User: What surface does this nanobody cover on the ribosome assembly RNA-binding protein YhbY from Syntrophobacteraceae?

Target: MREARNGRSKGPWWQEGVDLSTLAWEPRPSGELTGKQRGYLKSLAHTLDPVVHIGQEGVTAAVVSEIRKQLLHHELIKVKWLGLSGEDGPKKAQARDLARTVGAHFVQLVGHMVVLYRAPDAGALEEGRAPKIPLPSAS

Starting nanobody: EVQLVESGGGLVQAGGSLRLSCAASGSISSANGVGWYRQAPGKQRVVVASIASDGDTYYSNSVKGRFTISRDNAKNTVYLQMNSLKPEDTAVYYCWLLSKSGNAYWGQGTQVTVSS

Here is the predicted structure of the unmutated complex.
């Protein structure tokens, strides 16, 4: 594995300072967002302010921890990732990898903005916490 | 901090109409979304209609063509015109706002009951 002090490559994008074993945060969202659900979230996210910025050091443990905190508070967030580089396909793959790492659905990538969504965990819902952004029904 | 207060609910016969209003204590013009959700007994709260920041509207399939969402930014008020009401529209209707910073706000809800 190449270390960050040897310069950065296009992947993996979470090298220095990230312990992936501690990122096995459960539960990951089950299932995929439907097209209707994703479209609804995209519409709401269009002018959201980013609440997390990924800087020159890339995806660090601190960044992952902050993204998780913001997902717990807001459910739908926008992350500004200026270091995200490459063609549109590879960029989207990196954004999807970020979503998987932080335990969120990938909603959209527009330029350097990654939109992520995570509903309340099943335990929180059973304890009476309502979703802040209930989605259109899957059916 | 935004407070939302719904009004206009009540009992109405099938085929009738109601207009719901939601007064916001803060500006709705900068919100990322405003709208209406509803919750029938024993069901999850589901989106009925919403307006995104760019003016784009969403309607659930069950209400499309019968309900119209609108807003008056000067009055900080969101409306839901509900026509051709059916018994399956019976629910508590909640006003909802998503702020530009991603905070969600809910009203207390207003009961709509549609009798056959």
């Amino acid at each position: 594995m190449r270390e960050a002090r040897n310069g950065r490559s296009k992947g993996p994008w979470w090298q220095e300072g990230v312990d992936l074993s501690t990122l096995a945060w459960e539960p990951r969202p089950s299932g995929e967002l439907t097209g209707k659900q994703r479209g609804y979230l995209k519409s709401l996210a269009h002018t959201l302010d980013p609440v997390v910025h990924i800087g020159q050091e890339g995806v660090t443990a601190a960044v992952v921890s902050e993204i998780r905190k913001q997902l717990l508070h807001h459910e739908l967030i926008k992350v500004k990732w200026l270091g995200l580089s490459g063609e549109d396909g590879p960029k989207k793959a990196q954004a999807r990898d970020l979503a998987r790492t932080v335990g969120a659905h990938f909603v959209q990538l527009v330029g350097h903005m990654v939109v992520l969504y995570r509903a309340p965990d099943a335990g929180a819902l059973e304890e009476g916490r309502a979703p802040k952004i209930p989605l259109p029904s899957a059916s | 901090e935004v407070q939302l207060v719904e009004s206009g609910g009540g009992l109405v016969q099938a085929g009738g109409s109601l207009r719901l209003s939601c007064a916001a204590s803060g500006s709705i013009s900068s919100a990322n979304g405003v709208g209406w959700y509803r919750q029938a007994p024993g069901k999850q709260r589901v989106v009925v209609a919403s307006i995104a920041s760019d003016g784009d509207t969403y309607y659930s399939n069950s209400v499309k063509g019968r309900f119209t969402i609108s807003r008056d930014n000067a009055k900080n008020t969101v409306y839901l015109q509900m026509n051709s009401l059916k018994p399956e529209d019976t629910a508590v209707y909640y006003c909802w706002l998503l702020s530009k910073s991603g905070n969600a706000y809910w009203g207390q809800g207003t009961q709509v009951t549609v009798s056959s």

Model: It covers the target's helix around Tyr40 and Leu44, the following loop through Asp49, His74 nearby, and the stretch from Lys132 to Pro136. Numbering is sequential along each chain, with no antibody scheme. Every structure and binding effect here is computed, not measured.

User: What happens with binder glycine 33 to leucine in CDR1 and serine 53 to lysine in CDR2?

Model: Gly33 grazes target Leu44, and Ser53 hydrogen-bonds to target Thr47. Predicted binding is much weaker. Leucine rests against Leu44, but lysine finds no steady partner and neighbouring contacts disappear, suggesting crowding by either substitution.

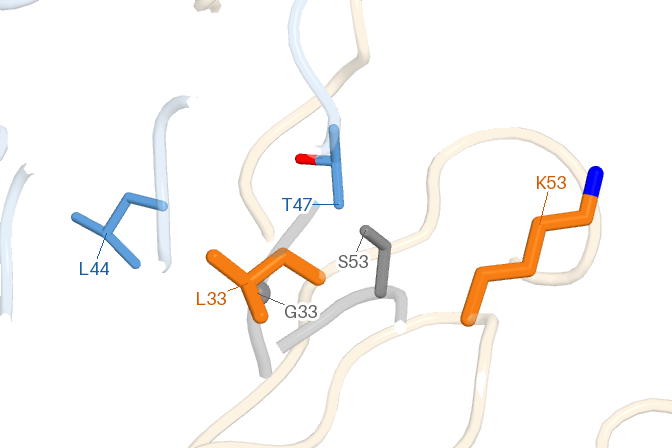
Glycine 33 to leucine and serine 53 to lysine near target Leu44 and Thr47, with old side chains gray, new ones orange and target residues blue. The close-ups each come from a single predicted structure, whose polar contacts are dashed; only those that persist from model to model count as bonds in the text.

User: And serine 50 to phenylalanine with aspartate 54 to methionine, in CDR2?

Model: The original residues brush target Tyr40 and His46, respectively. This mutant comes out behind in the prediction. Phenylalanine meets target Tyr40 and Leu44, and methionine meets His46, but binder Val47 loses Tyr40, so new packing may displace old.

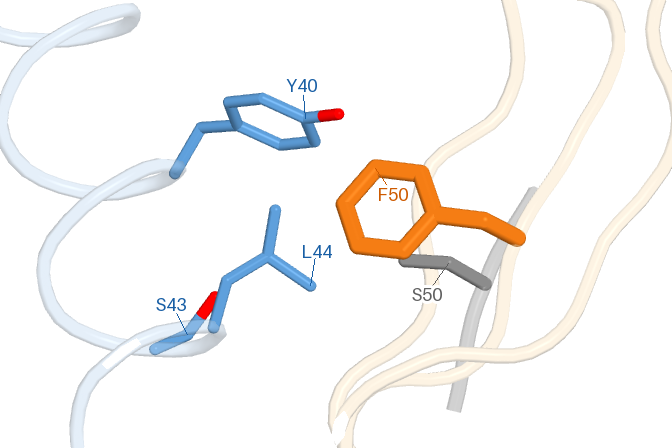
Serine 50 to phenylalanine, with target Tyr40, Ser43 and Leu44.

User: Alanine 52 to aspartate in CDR2, with serine 101 to alanine in CDR3?

Model: Ala52 sits against target Ser43, while Ser101 skims target Leu48, Val51 and His74. Predicted affinity is about the same. Both replacements keep those contacts, and a hydrogen bond gained elsewhere may offset one lost.

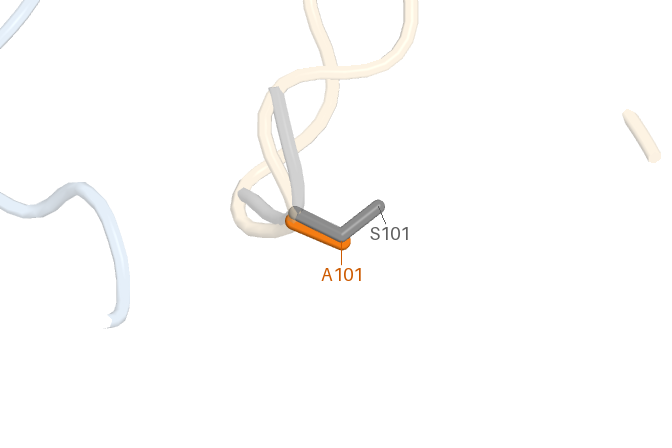
Serine 101 to alanine, with no target residue close enough to draw.

User: Aspartate 56 to alanine in CDR2, with serine 101 to arginine?

Model: Asp56 only grazes target Ser43, and Ser101 has those same light contacts. The modelled interaction gets stronger, making this the best design so far. Alanine has no steady contact, and arginine merely adds a brush with target Asp49. Charge attraction might contribute, but the contacts don't explain the gain.

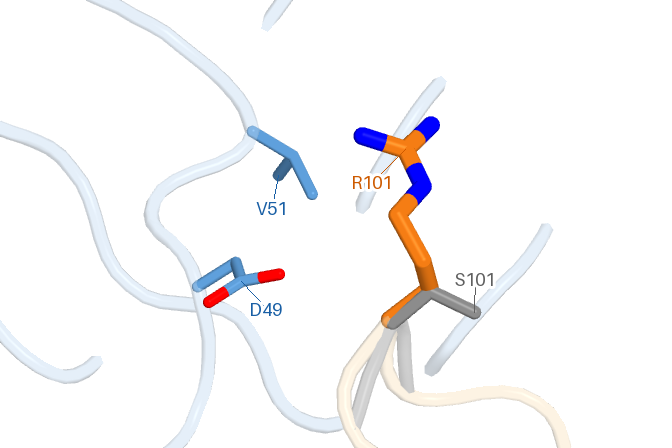
Serine 101 to arginine, with target Asp49 and Val51.

User: Building on that, alanine 52 to threonine with lysine 100 to aspartate in CDR3?

Model: Ala52 touches target Ser43; Lys100 lies against target Asp49, their backbones hydrogen-bonded. The pair is expected to hurt. Threonine keeps its contact, but aspartate loses the backbone bond and puts negative charge beside Asp49, making repulsion the likelier cause.

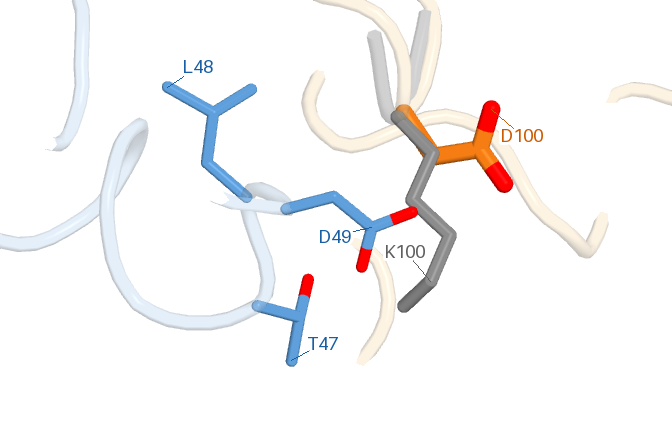
Lysine 100 to aspartate, with target Thr47, Leu48 and Asp49.

User: Glycine 102 to isoleucine alone, in CDR3?

Model: Gly102 hydrogen-bonds through its backbone to target His74. Predicted affinity is lower. Isoleucine keeps that bond and packs against target Leu48, Val51, His74 and Ile77, but binder Lys100 loses Asp49 and binder Asn103 loses its bond to His74. The loop may need glycine's small size or flexibility.

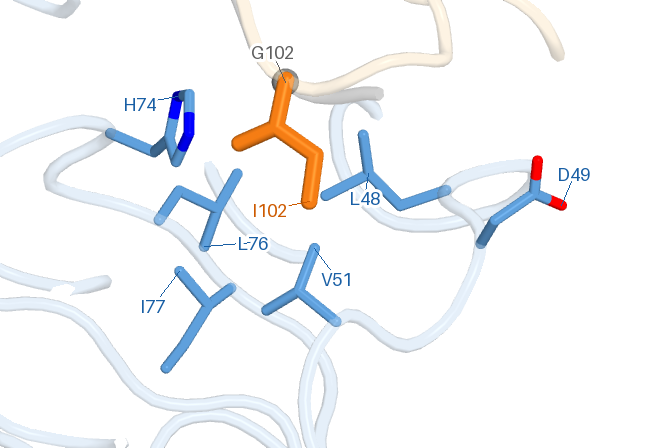
Glycine 102 to isoleucine, with target Leu48, Val51, His74 and Ile77.

User: Alanine 52 to histidine, with leucine 98 to methionine in CDR3?

Model: Ala52 meets target Ser43, and Leu98 nestles against target Leu44 and Ile133. The modelled interaction gets weaker. Histidine hydrogen-bonds to Ser43 and methionine also reaches target Leu48 and Leu76, but binder Trp96 loses Ile133. Either substitution might disturb the hydrophobic fit.

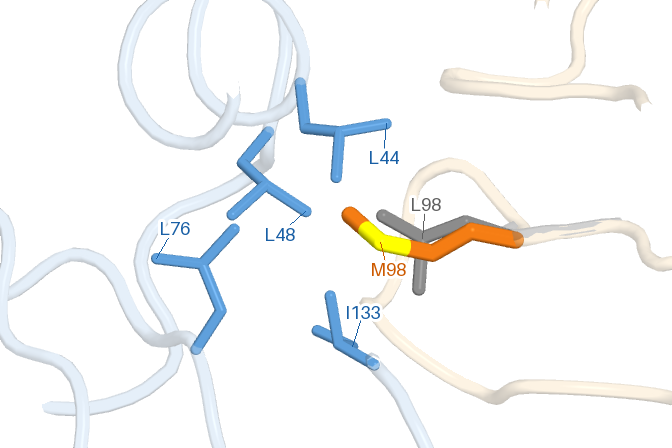
Leucine 98 to methionine, with target Leu44, Leu48, Leu76 and Ile133.

User: Asparagine 32 to phenylalanine in CDR1, with serine 50 to glutamate?

Model: Asn32 hydrogen-bonds to the target's Thr47 and Leu44 backbone and touches its Leu48; Ser50 skims target Tyr40. The mutant comes out far behind in the prediction. No reliable bound arrangement emerges, so a clashing ring or a poorly placed charge is only a guess.

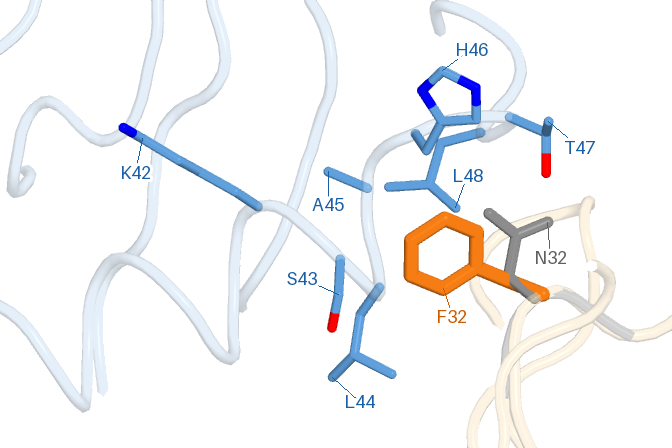
Asparagine 32 to phenylalanine, laid onto the earlier design's pose, with target Leu44, Thr47 and Leu48.

User: Alanine 104 to leucine, in CDR3?

Model: Ala104 rests against target Lys132. Predicted binding is far weaker. The nanobody cannot be placed with confidence, which suggests there is little room for leucine here.

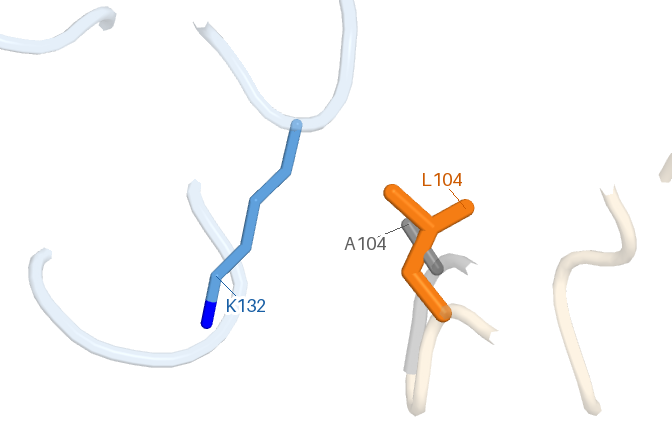
Alanine 104 to leucine, with target Lys132.

User: Serine 53 to lysine with leucine 98 to tyrosine?

Model: Ser53 bonds to target Thr47, and Leu98 contacts target Leu44 and Ile133. These substitutions are expected to hurt. Lysine only leans on Thr47. Tyrosine hydrogen-bonds to the target backbone at His74 and Leu76 but leaves Leu44, and binder Lys100 loses its backbone bond to Asp49. Either larger residue could be shifting the loops.

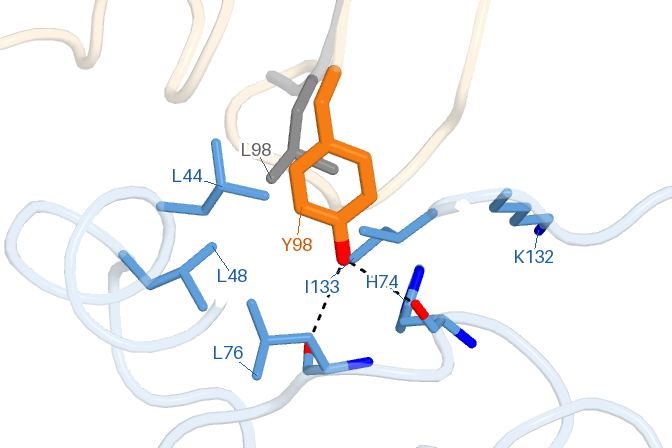
Leucine 98 to tyrosine, with target Leu44, His74, Leu76 and Ile133.

User: Asparagine 32 to serine?

Model: Asn32 has its hydrogen bonds to target Leu44 and Thr47, and touches target Leu48. Predicted affinity is higher, and this becomes the best design so far. Serine retains the Thr47 bond. Lost contacts don't explain a gain, though a smaller polar group may fit more easily.

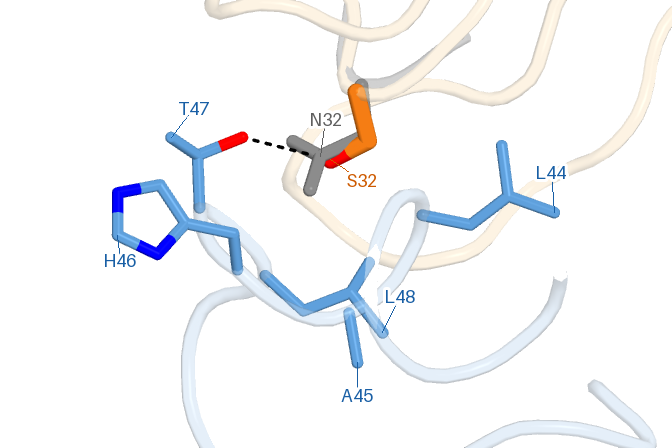
Asparagine 32 to serine, with target Leu44, Thr47 and Leu48.

User: From there, lysine 100 to arginine?

Model: Lys100 contacts target Asp49, including the backbone bond. Predicted binding is essentially unchanged, so lysine stays. Arginine preserves that bond and adds a salt bridge to Asp49, suggesting either positive residue serves.

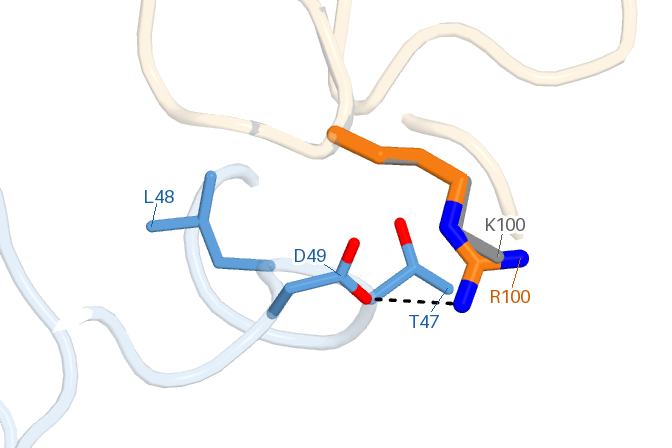
Lysine 100 to arginine, with target Thr47, Leu48 and Asp49.

User: Tyrosine 58 to tryptophan in CDR2, with tryptophan 96 to threonine in CDR3?

Model: Tyr58 lies against target Lys36, Tyr40 and Pro136. Trp96 covers target Leu44 and Ile133 and hydrogen-bonds to the target's Lys132 backbone. The mutant comes out behind in the prediction. The new tryptophan keeps tyrosine's partners and adds target Ser43, while threonine holds nothing steadily, so removing Trp96 is the likelier cause.

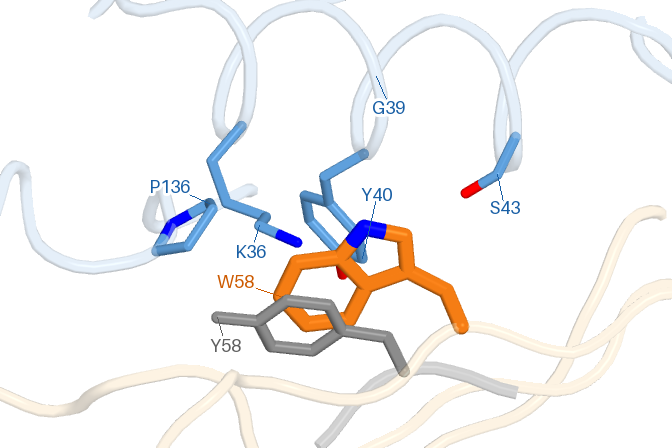
Tyrosine 58 to tryptophan, with target Lys36, Tyr40, Ser43 and Pro136.

User: Glycine 102 to glutamate?

Model: Gly102 offers just its backbone bond to target His74. The modelled interaction gets weaker. Glutamate keeps that bond, packs where isoleucine does and bonds to the target's Lys78 backbone. These additions don't explain the decline, but two such different replacements suggest the loop prefers glycine.

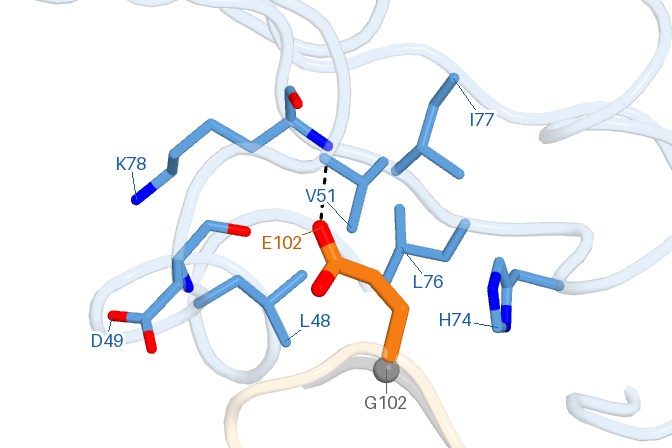
Glycine 102 to glutamate, with target Leu48, Val51, His74, Ile77 and Lys78.

User: Serine 53 to glycine with alanine 56 to asparagine?

Model: Ser53 touches and hydrogen-bonds to target Thr47; Ala56 has no steady partner. Predicted binding is stronger, giving a new best design so far. Glycine only skims Thr47, and asparagine skims target Ser43. However, binder Ala52 gains target Leu44 and binder Asp54 gains target His46, so the pair may let CDR2 settle closer.

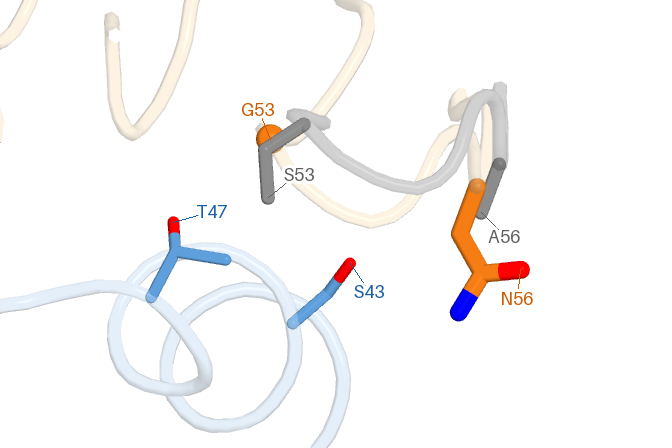
Serine 53 to glycine and alanine 56 to asparagine, with target Ser43 and Thr47.

User: On that design, asparagine 56 to threonine?

Model: Asn56 lightly touches target Ser43. Predicted affinity holds about level, so asparagine stays. Threonine sits more firmly against Ser43, a contact that apparently matters little.

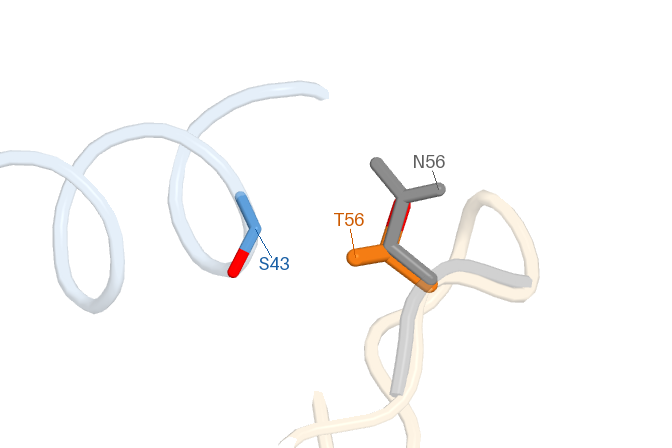
Asparagine 56 to threonine, with target Ser43.

User: Serine 50 to arginine?

Model: Ser50 grazes target Tyr40. The mutant comes out roughly even in the prediction and is not kept. Arginine packs against target Tyr40 and Leu44 and bonds to Tyr40's backbone; the cost of confining a long, charged side chain may cancel those gains.

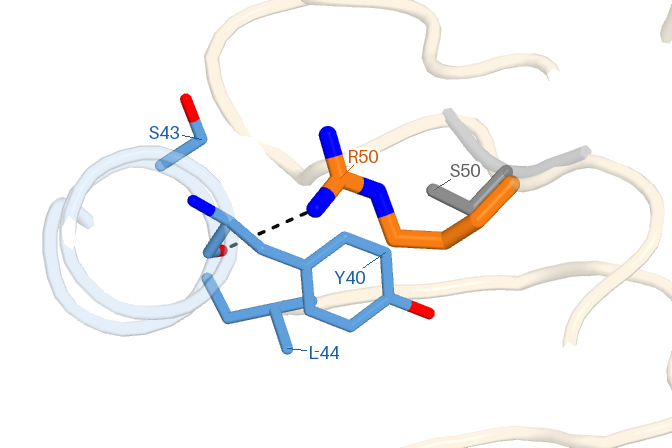
Serine 50 to arginine, with target Tyr40, Ser43 and Leu44.

User: Which design is best overall?

Model: It carries asparagine 32 to serine, serine 53 to glycine, aspartate 56 to asparagine and serine 101 to arginine. Its interface is modelled confidently, and predicted binding is much stronger than at the start.

Final nanobody: EVQLVESGGGLVQAGGSLRLSCAASGSISSASGVGWYRQAPGKQRVVVASIAGDGNTYYSNSVKGRFTISRDNAKNTVYLQMNSLKPEDTAVYYCWLLSKRGNAYWGQGTQVTVSS

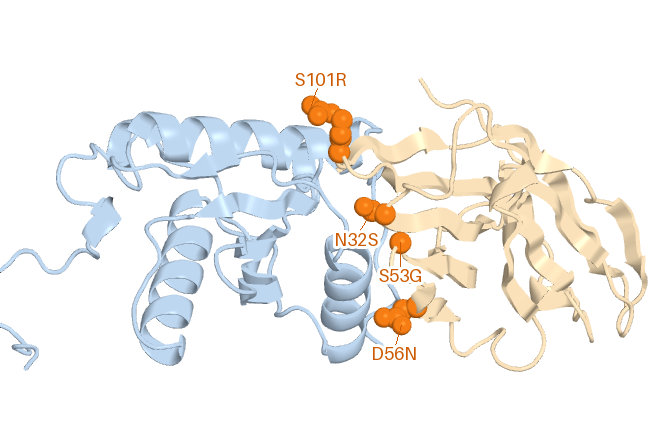
The whole final complex, with the target pale blue, the binder pale orange and side chains that differ from the start as orange spheres.

User: What does this target want from a binder?

Model: The predictions favor a hydrophobic core, with binder Trp96 and Leu98 on target Leu44 and Ile133. Around it, binder Tyr58 and the untested framework residues Tyr37, Val47 and Trp106 cover target Tyr40, Pro134 and Pro136.

They also favor small residues where the binder's loops approach closely: serine at 32 to bond with target Thr47, glycine at 102 by target His74, alanine at 104 against target Lys132, and probably glycine at 53. Binder position 100 suits lysine or arginine beside target Asp49, while 56 accepts asparagine or threonine.

They disfavor bulk at binder positions 102 and 104 and, less certainly because the substitutions come paired, negative charge at 100, lysine at 53 or a small residue at 96. Extra contacts alone do not reliably strengthen predicted binding.